Editing a nanobody against a YlbF family regulator

The target is a YlbF family regulator from Eubacteriales. The site is mostly helical, with an arginine-rich stretch and a neighbouring surface bearing several tyrosines. Every structure and every effect on binding described here comes from computation, not from measurement.

Target sequence: MAYFAGDDMDELLQECKKLNSMLLESKEYKKFVSARKNLRRNEDLERKLRDLYARNREIQEYSNNAYEETERLYAENDELLHNSIVNEYIRAESALCRLLRNMLDITADGIRFDYLDEGK

Starting nanobody: QVQLVETGGGLVQAGGSLRLSCATSGFDFSDYIGGWYRQAPGKERELVASITTIGSTNYADSVKGRFTISRDNAKNTISLEMNSLKPDDTAVYYCNIRMDGPLGLSNWGQGTQVTVSS

Predicted starting complex, target first:
Amino acid sequence: MAYFAGDDMDELLQECKKLNSMLLESKEYKKFVSARKNLRRNEDLERKLRDLYARNREIQEYSNNAYEETERLYAENDELLHNSIVNEYIRAESALCRLLRNMLDITADGIRFDYLDEGK
Amino acid sequence: QVQLVETGGGLVQAGGSLRLSCATSGFDFSDYIGGWYRQAPGKERELVASITTIGSTNYADSVKGRFTISRDNAKNTISLEMNSLKPDDTAVYYCNIRMDGPLGLSNWGQGTQVTVSS
Repeated sequence: MAYFAGDDMDELLQECKKLNSMLLESKEYKKFVSARKNLRRNEDLERKLRDLYARNREIQEYSNNAYEETERLYAENDELLHNSIVNEYIRAESALCRLLRNMLDITADGIRFDYLDEGK
Repeated sequence: QVQLVETGGGLVQAGGSLRLSCATSGFDFSDYIGGWYRQAPGKERELVASITTIGSTNYADSVKGRFTISRDNAKNTISLEMNSLKPDDTAVYYCNIRMDGPLGLSNWGQGTQVTVSS
């Protein structure tokens, strides 16, 4: 085996595997898995939430009036968004996404990918 | 009730500066991503700057080095310091807060006009 820059890479990747294990044991991931299971057991709620997610994506990508359309979408789906199973899913998903985003930001802090573009 | 109120817009000469402020209320601000967007007549709305819950920032290429986004969780505010303003910066500027995740439940301000004269 070549003890090359690859050995430093292997150690770094092993730490990433440890982080993955910690994430799978985290309260955020466990709450998300539980909320997803509960949502999947309620086919009508899951379908309605899938439709809401799709409509929201369309608004964010294509609308010139995203503010008004998003407010209207939330108002039209107020009962769904306040359903306890749906609310727990959305909140658990958000918390897990926030954890992952924060970990990425911490991990990449100080790394500059756009160095060659700065002196334009 | 969730409210976002922008202030600080106005008319300014090219090369000038403005500071936009967004006061937020009615929710736990510290858990949201903050942002400023703008929309000029006949153009699509575009992201100007965003700031995450832990302070990481992102900027549109057209404003890098000239604009600075910041947040103050104690005062529940998001600010945009705009320097070296150009006529192309003329737009309605919107404050935004958003949850992490695919749904990205968002709230928007009503906007404040920034006009940069040549």

Numbering is sequential along each chain and follows no antibody scheme. Target residues are always labelled as such, and all others belong to the binder. At the start, D31 in CDR1 forms a salt bridge with target R98, CDR2 lies against target R98, N102, D105 and I106, and CDR3 stretches from target R101 to target Y53 and Y74. Each round edits the template, meaning the best design so far, and is judged against it.

Round 1 makes D100N/P102K in CDR3, and computed binding goes down sharply. D100 formed a salt bridge with target R101, while P102 rested against target Y53 and E93. The variant cannot be placed reliably on the target. Losing the charge or proline's rigidity could be responsible, but the paired edits cannot be told apart.

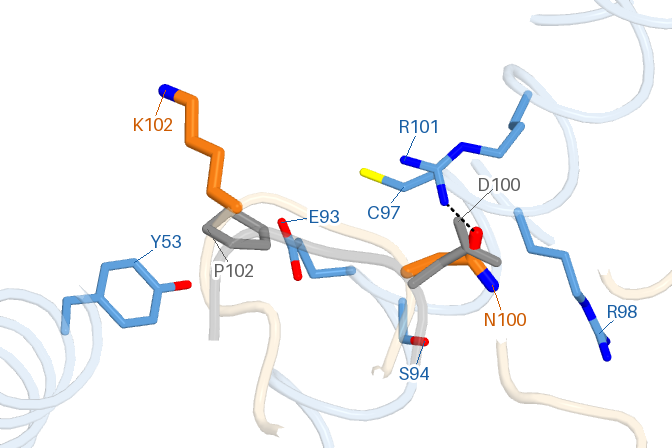
D100N/P102K near target Y53, E93 and R101, with old side chains gray, new ones orange and target residues blue. Dashes in these pictures mark polar contacts in a single prediction; the text goes by what most predictions agree on, which may be fewer bonds.

Round 2 tries I54A in CDR2, which ranks lower. Isoleucine lay against target N102 and I106, whereas alanine only grazes target N102 and D105. A lone methyl group is probably too small to cover the nonpolar surface of target I106.

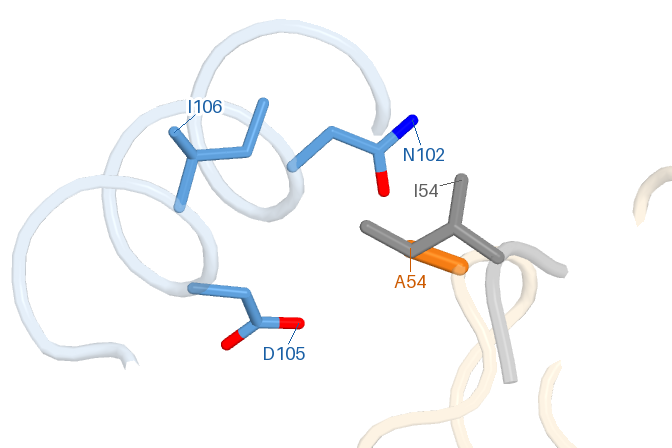
I54A beside target N102, D105 and I106.

In round 3, D31E in CDR1 is predicted to be advantageous. Aspartate's salt bridge with target R98 gives way to a backbone hydrogen bond, and the residue still lies against that arginine. Glutamate carries the same charge with more reach, but the contacts do not clearly explain the gain, especially as L103 loses its hydrogen bond to target N56. E31 enters the template.

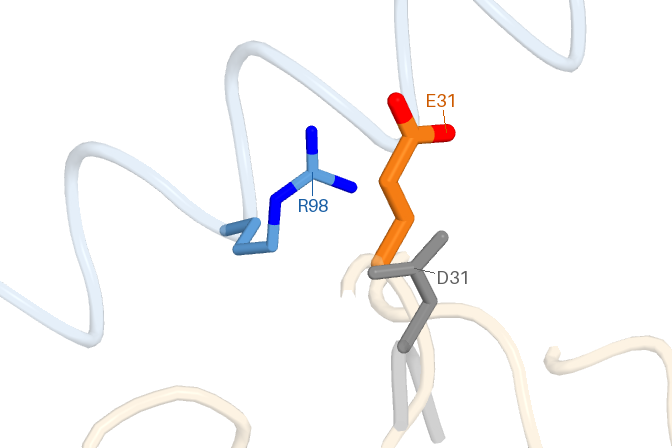
D31E beside target R98.

Round 4 brings T53E in CDR2, and computed binding holds about level. Like threonine, glutamate contacts target R98 and hydrogen-bonds to target N102, and it adds a salt bridge with target R101. An extra ion pair need not help, since stripping water from the charges can offset their attraction. The template keeps T53.

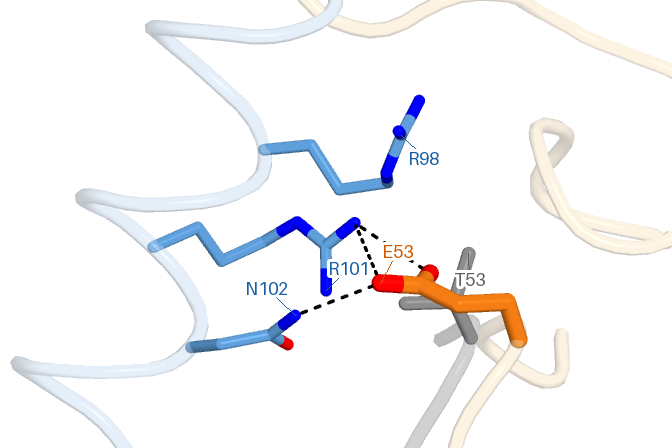
T53E with target R98, R101 and N102.

With I54T in round 5, the design is predicted to bind more weakly. Threonine stays against target N102, and both it and T52 gain hydrogen bonds to target D105, but the contact with target I106 disappears. As with alanine, the lost nonpolar contact seems to matter, and new polar bonds do not make up for it.

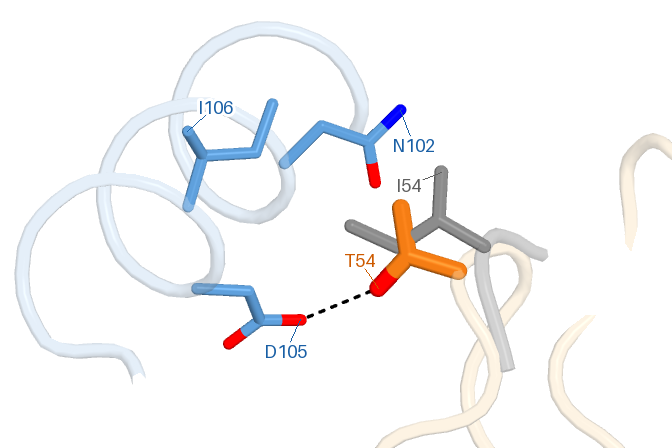
I54T among target N102, D105 and I106.

Round 6 makes L105H in CDR3, and the predicted effect is negative. Histidine meets target Y74 just as leucine did, but M99 loses contact with target I90 and R91. The flatter, more polar ring may disturb how the rest of the loop sits.

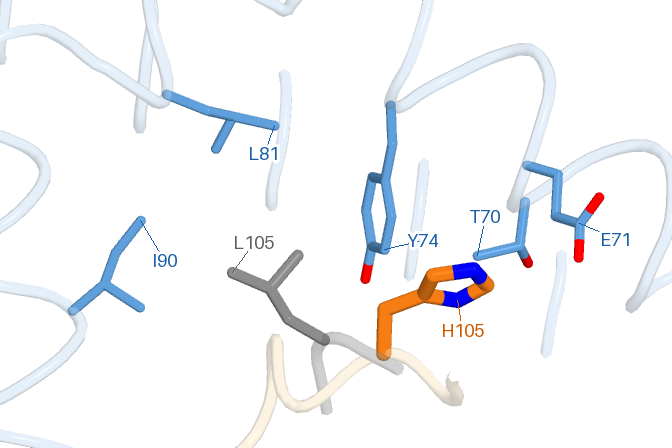
L105H with target Y74, L81 and I90.

Round 7 makes L103K in CDR3, and computed binding goes up. Leucine touched target L52, Y53, N56 and Y74. Lysine keeps target Y53 and forms a salt bridge with target E93, a combination suited to its hydrocarbon stem and charged tip. The whole binder also shifts, so that framework Q39 hydrogen-bonds to target N64, and framework R45 to the backbone of target Q60 and S63. Some packing is lost, including that of P102 on target Y53. The gain may owe as much to the new pose as to the new charge, and K103 is carried forward.

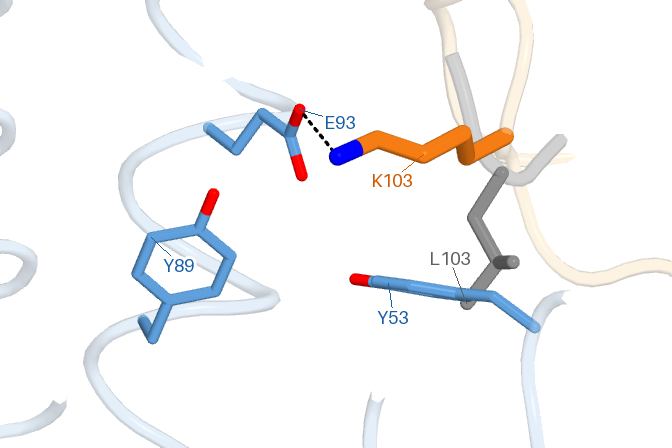
L103K near target Y53, Y89 and E93, with the old binder laid onto the new pose.

In round 8, S56N in CDR2 is predicted to be tolerated, with little change. Serine and asparagine both touch target D105 and hydrogen-bond to it, so either small polar side chain appears to serve. S56 stays.

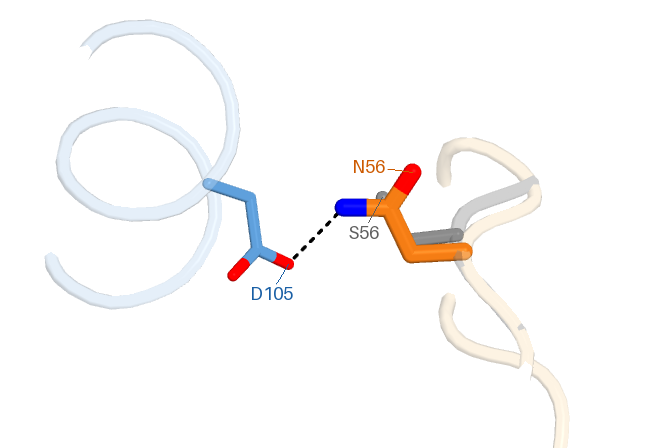
S56N beside target D105.

Round 9 combines T53E/D100Y, and the design is predicted to bind more tightly. E53 keeps threonine's contact with target R98 and adds a salt bridge to it. Y100 gives up the salt bridge with target R101 but retains the backbone hydrogen bond to target S94 and the packing against target C97, R98 and R101. Framework K64 also pairs with target D114. An aromatic ring can lie favorably along arginine side chains, although this round cannot assign the gain to either edit. Both join the template.

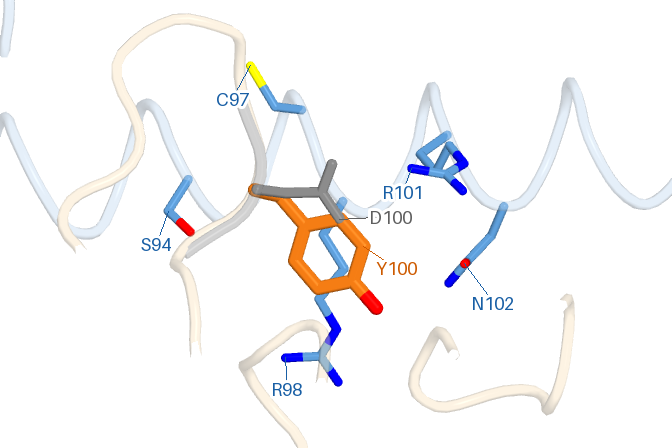
D100Y with target S94, C97, R98 and R101.

Round 10 tries Y100V, which ranks far lower. Valine holds on to target S94, C97 and R98 but no longer reaches target R101. In CDR2, I54 comes away from target N102 and I106, and S56 loses its hydrogen bond to target D105. A new salt bridge from E53 to target R101 does not rescue the design. Tyrosine's bulk may help seat the neighbouring loop as well as its own.

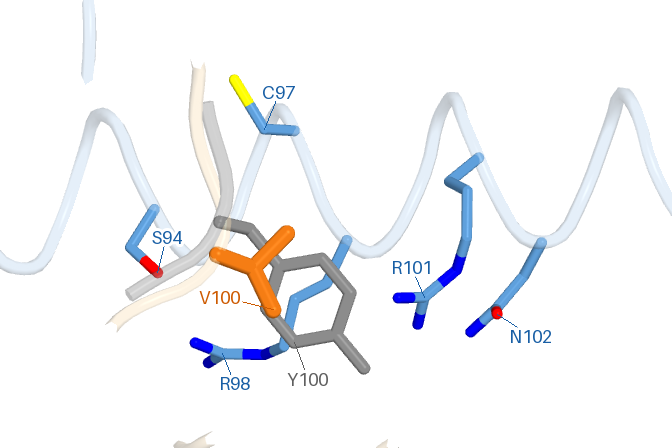
Y100V with target S94, C97, R98 and R101.

In round 11, E53T/Y100E is predicted to be damaging. E100 keeps tyrosine's partners and forms a salt bridge with target R101, while T53 cannot keep the one to target R98. I54 also parts from target I106, and K64 from target D114. These losses seem to outweigh the new ion pair, though either edit could be behind them.

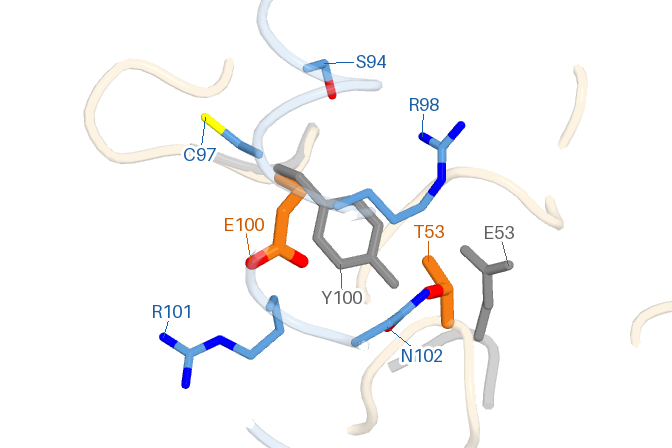
E53T/Y100E near target C97, R98, R101 and N102.

Round 12 pairs E53Y/Y100D, and computed binding goes down a long way. The binder's new Y53 lies against target R98 and R101 and hydrogen-bonds to the backbone of the former, but that salt bridge is gone. D100 pairs with target R101 while losing target S94 and R98. Elsewhere, E31 loses a salt bridge it had been making with target R91, I54 leaves target I106, and K64 leaves target D114. Here the ring and the acid do not appear able to trade places.

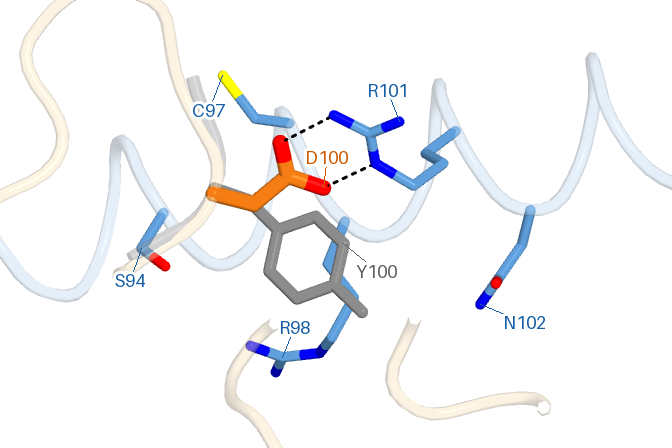
Y100D with target S94, C97, R98 and R101.

Round 13 introduces S106H in CDR3, and the rank hardly moves. The hydrogen bond to target Y74 uses the backbone and survives the change of side chain. Histidine adds contact with target Q60, but the binder's R98 comes close to target R101, and repulsion between them may cancel any benefit. The template retains S106.

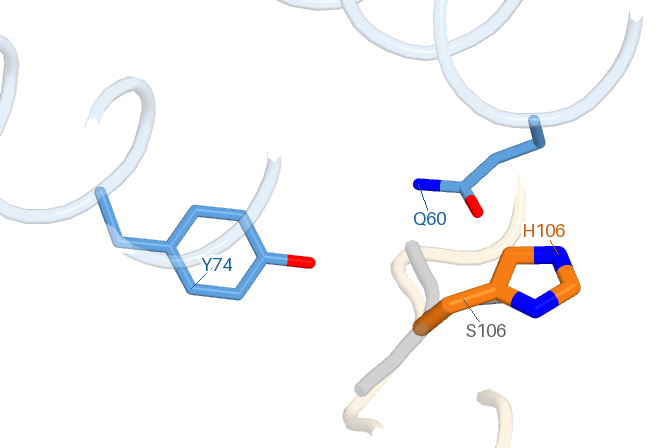
S106H with target Q60 and Y74.

For E53R/L105I in round 14, the predicted effect is strongly negative. In the template, E53 pairs with target R98, and L105 now rests on target Y53 and N56. No dependable pose emerges for the variant. An arginine facing the target's arginines is a plausible cause, but isoleucine's different branching could also upset CDR3.

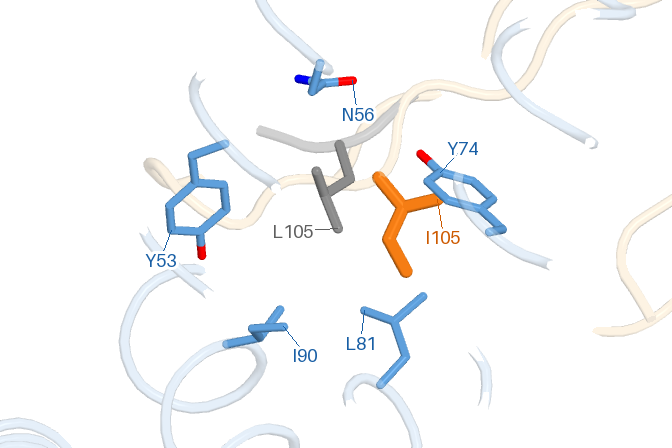
L105I near target Y53, N56 and Y74, with the variant laid onto the earlier design's pose.

Round 15 makes I33V/R98K, in CDR1 and CDR3, and computed binding is essentially unchanged. I33 only brushed target R101, and valine finds no lasting partner. Neither arginine nor lysine at binder position 98 holds a stable contact with the target. These conservative edits probably have little to disturb, and neither is kept.

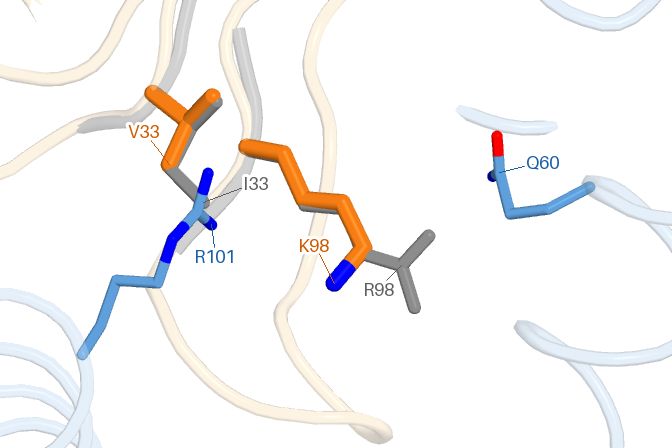
The binder's I33V/R98K with target Q60 and R101.

In round 16, I54V/N107T ranks lower. Valine, one carbon smaller than isoleucine, loses target I106 and only skims target N102 and D105. Position 107 in CDR3 is marginal both before and after, lightly touching target Y74. The earlier edits at position 54 make I54V the likelier cause, though it is not tested alone.

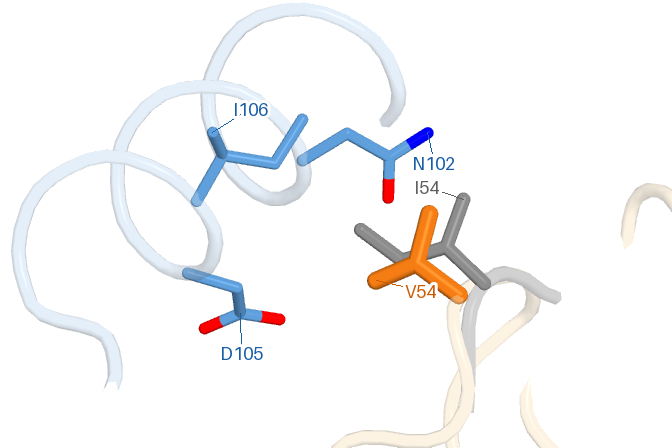
I54V beside target N102, D105 and I106.

Round 17 tests Y100E by itself, and it is predicted to be severely damaging. Glutamate preserves the local contacts and adds a salt bridge with target R101, yet I54 separates from target N102 and I106, and S56 loses its hydrogen bond to target D105. Matching the target's charge apparently cannot replace the ring. The drop is larger than with E53T/Y100E, which suggests that the value of E53 depends on what occupies position 100.

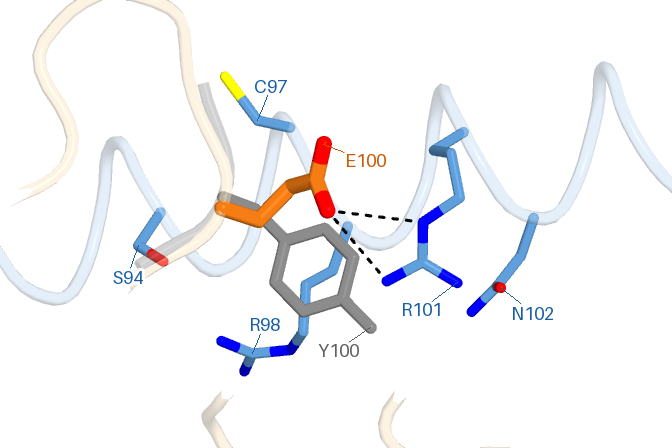
Y100E with target S94, C97, R98 and R101.

With R98Q/L105A in round 18, both in CDR3, the design is predicted to bind far more weakly. Its placement on the target is too uncertain to read contacts from. Alanine removes most of the side chain that met target Y53 and N56, while the binder's R98, despite having no regular target partner, might support the loop's shape. Either loss could contribute.

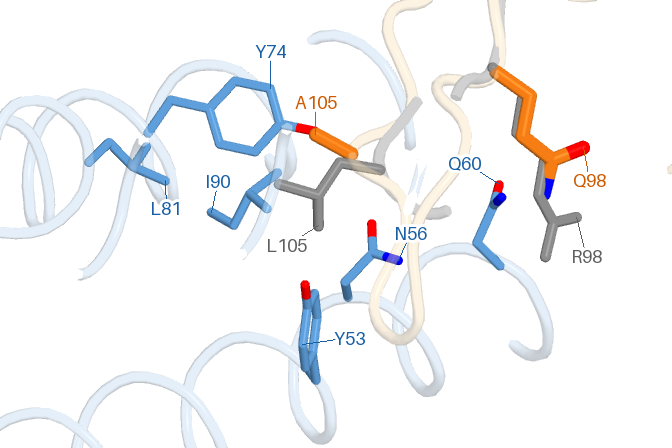
The binder's R98Q/L105A near target Y53, N56 and Q60, with the variant laid onto the earlier design's pose.

Round 19 makes Y100S, and computed binding goes down steeply. Serine keeps target S94, C97 and R98, but offers target R101 a hydrogen bond in place of packing. E31 and E53 gain polar contacts, while I54 loses target I106 and S56 loses target D105. As with valine and glutamate, removing the ring seems to loosen part of CDR2.

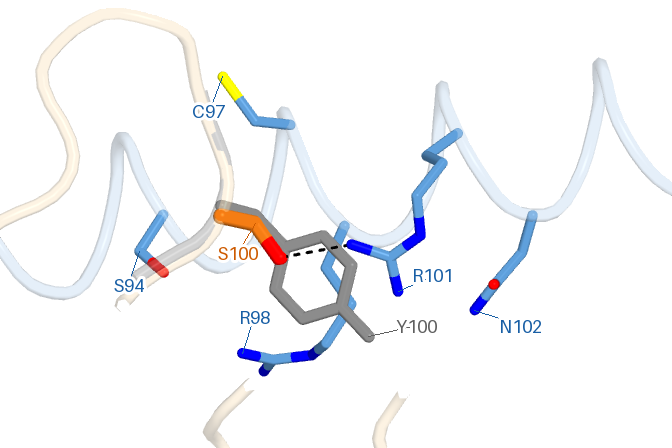
Y100S with target S94, C97, R98 and R101.

The best design overall is the template from round 9, which carries D31E/T53E/D100Y/L103K. It ranks far higher than the start, and its interface is predicted with confidence.

Final nanobody: QVQLVETGGGLVQAGGSLRLSCATSGFDFSEYIGGWYRQAPGKERELVASITEIGSTNYADSVKGRFTISRDNAKNTISLEMNSLKPDDTAVYYCNIRMYGPKGLSNWGQGTQVTVSS

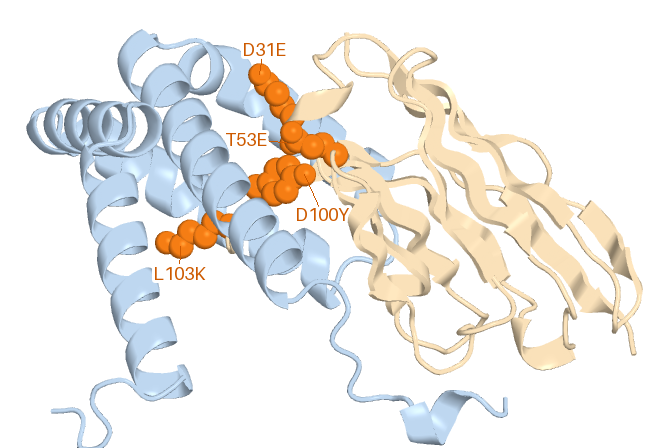
The whole final complex, with the target pale blue, the binder pale orange and side chains that differ from the start as orange spheres.

On the arginine-rich stretch, the predictions favor tyrosine at binder position 100, lying against target C97, R98 and R101 with a backbone hydrogen bond to target S94. Acidic side chains fit around it, with E31 facing target R91 and E53 facing target R98, although E53 shows no benefit alone. Position 54 does best with isoleucine, large and nonpolar enough to cover target I106, and position 56 accepts either serine or asparagine as a hydrogen-bonding partner for target D105.

On the tyrosine-bearing surface, the predictions favor lysine at 103 and leucine at 105, both against target Y53. The salt bridge first seen for K103 is absent from the final model, so its advantage may lie in the pose. M99 on target I90 and S94 and the backbone bond from S106 to target Y74 extend the interface, as do framework contacts from Q39, R45, K64, W108 and Q110.

The predictions argue against smaller or polar residues at 54, replacing the ring at 100 with a small or acidic side chain, and histidine at 105. Paired edits also cast doubt on a positive charge at 53 and on other changes to L105. Above all, they favor preserving the packing of CDR2 and CDR3 together over adding a salt bridge or hydrogen bond at its expense.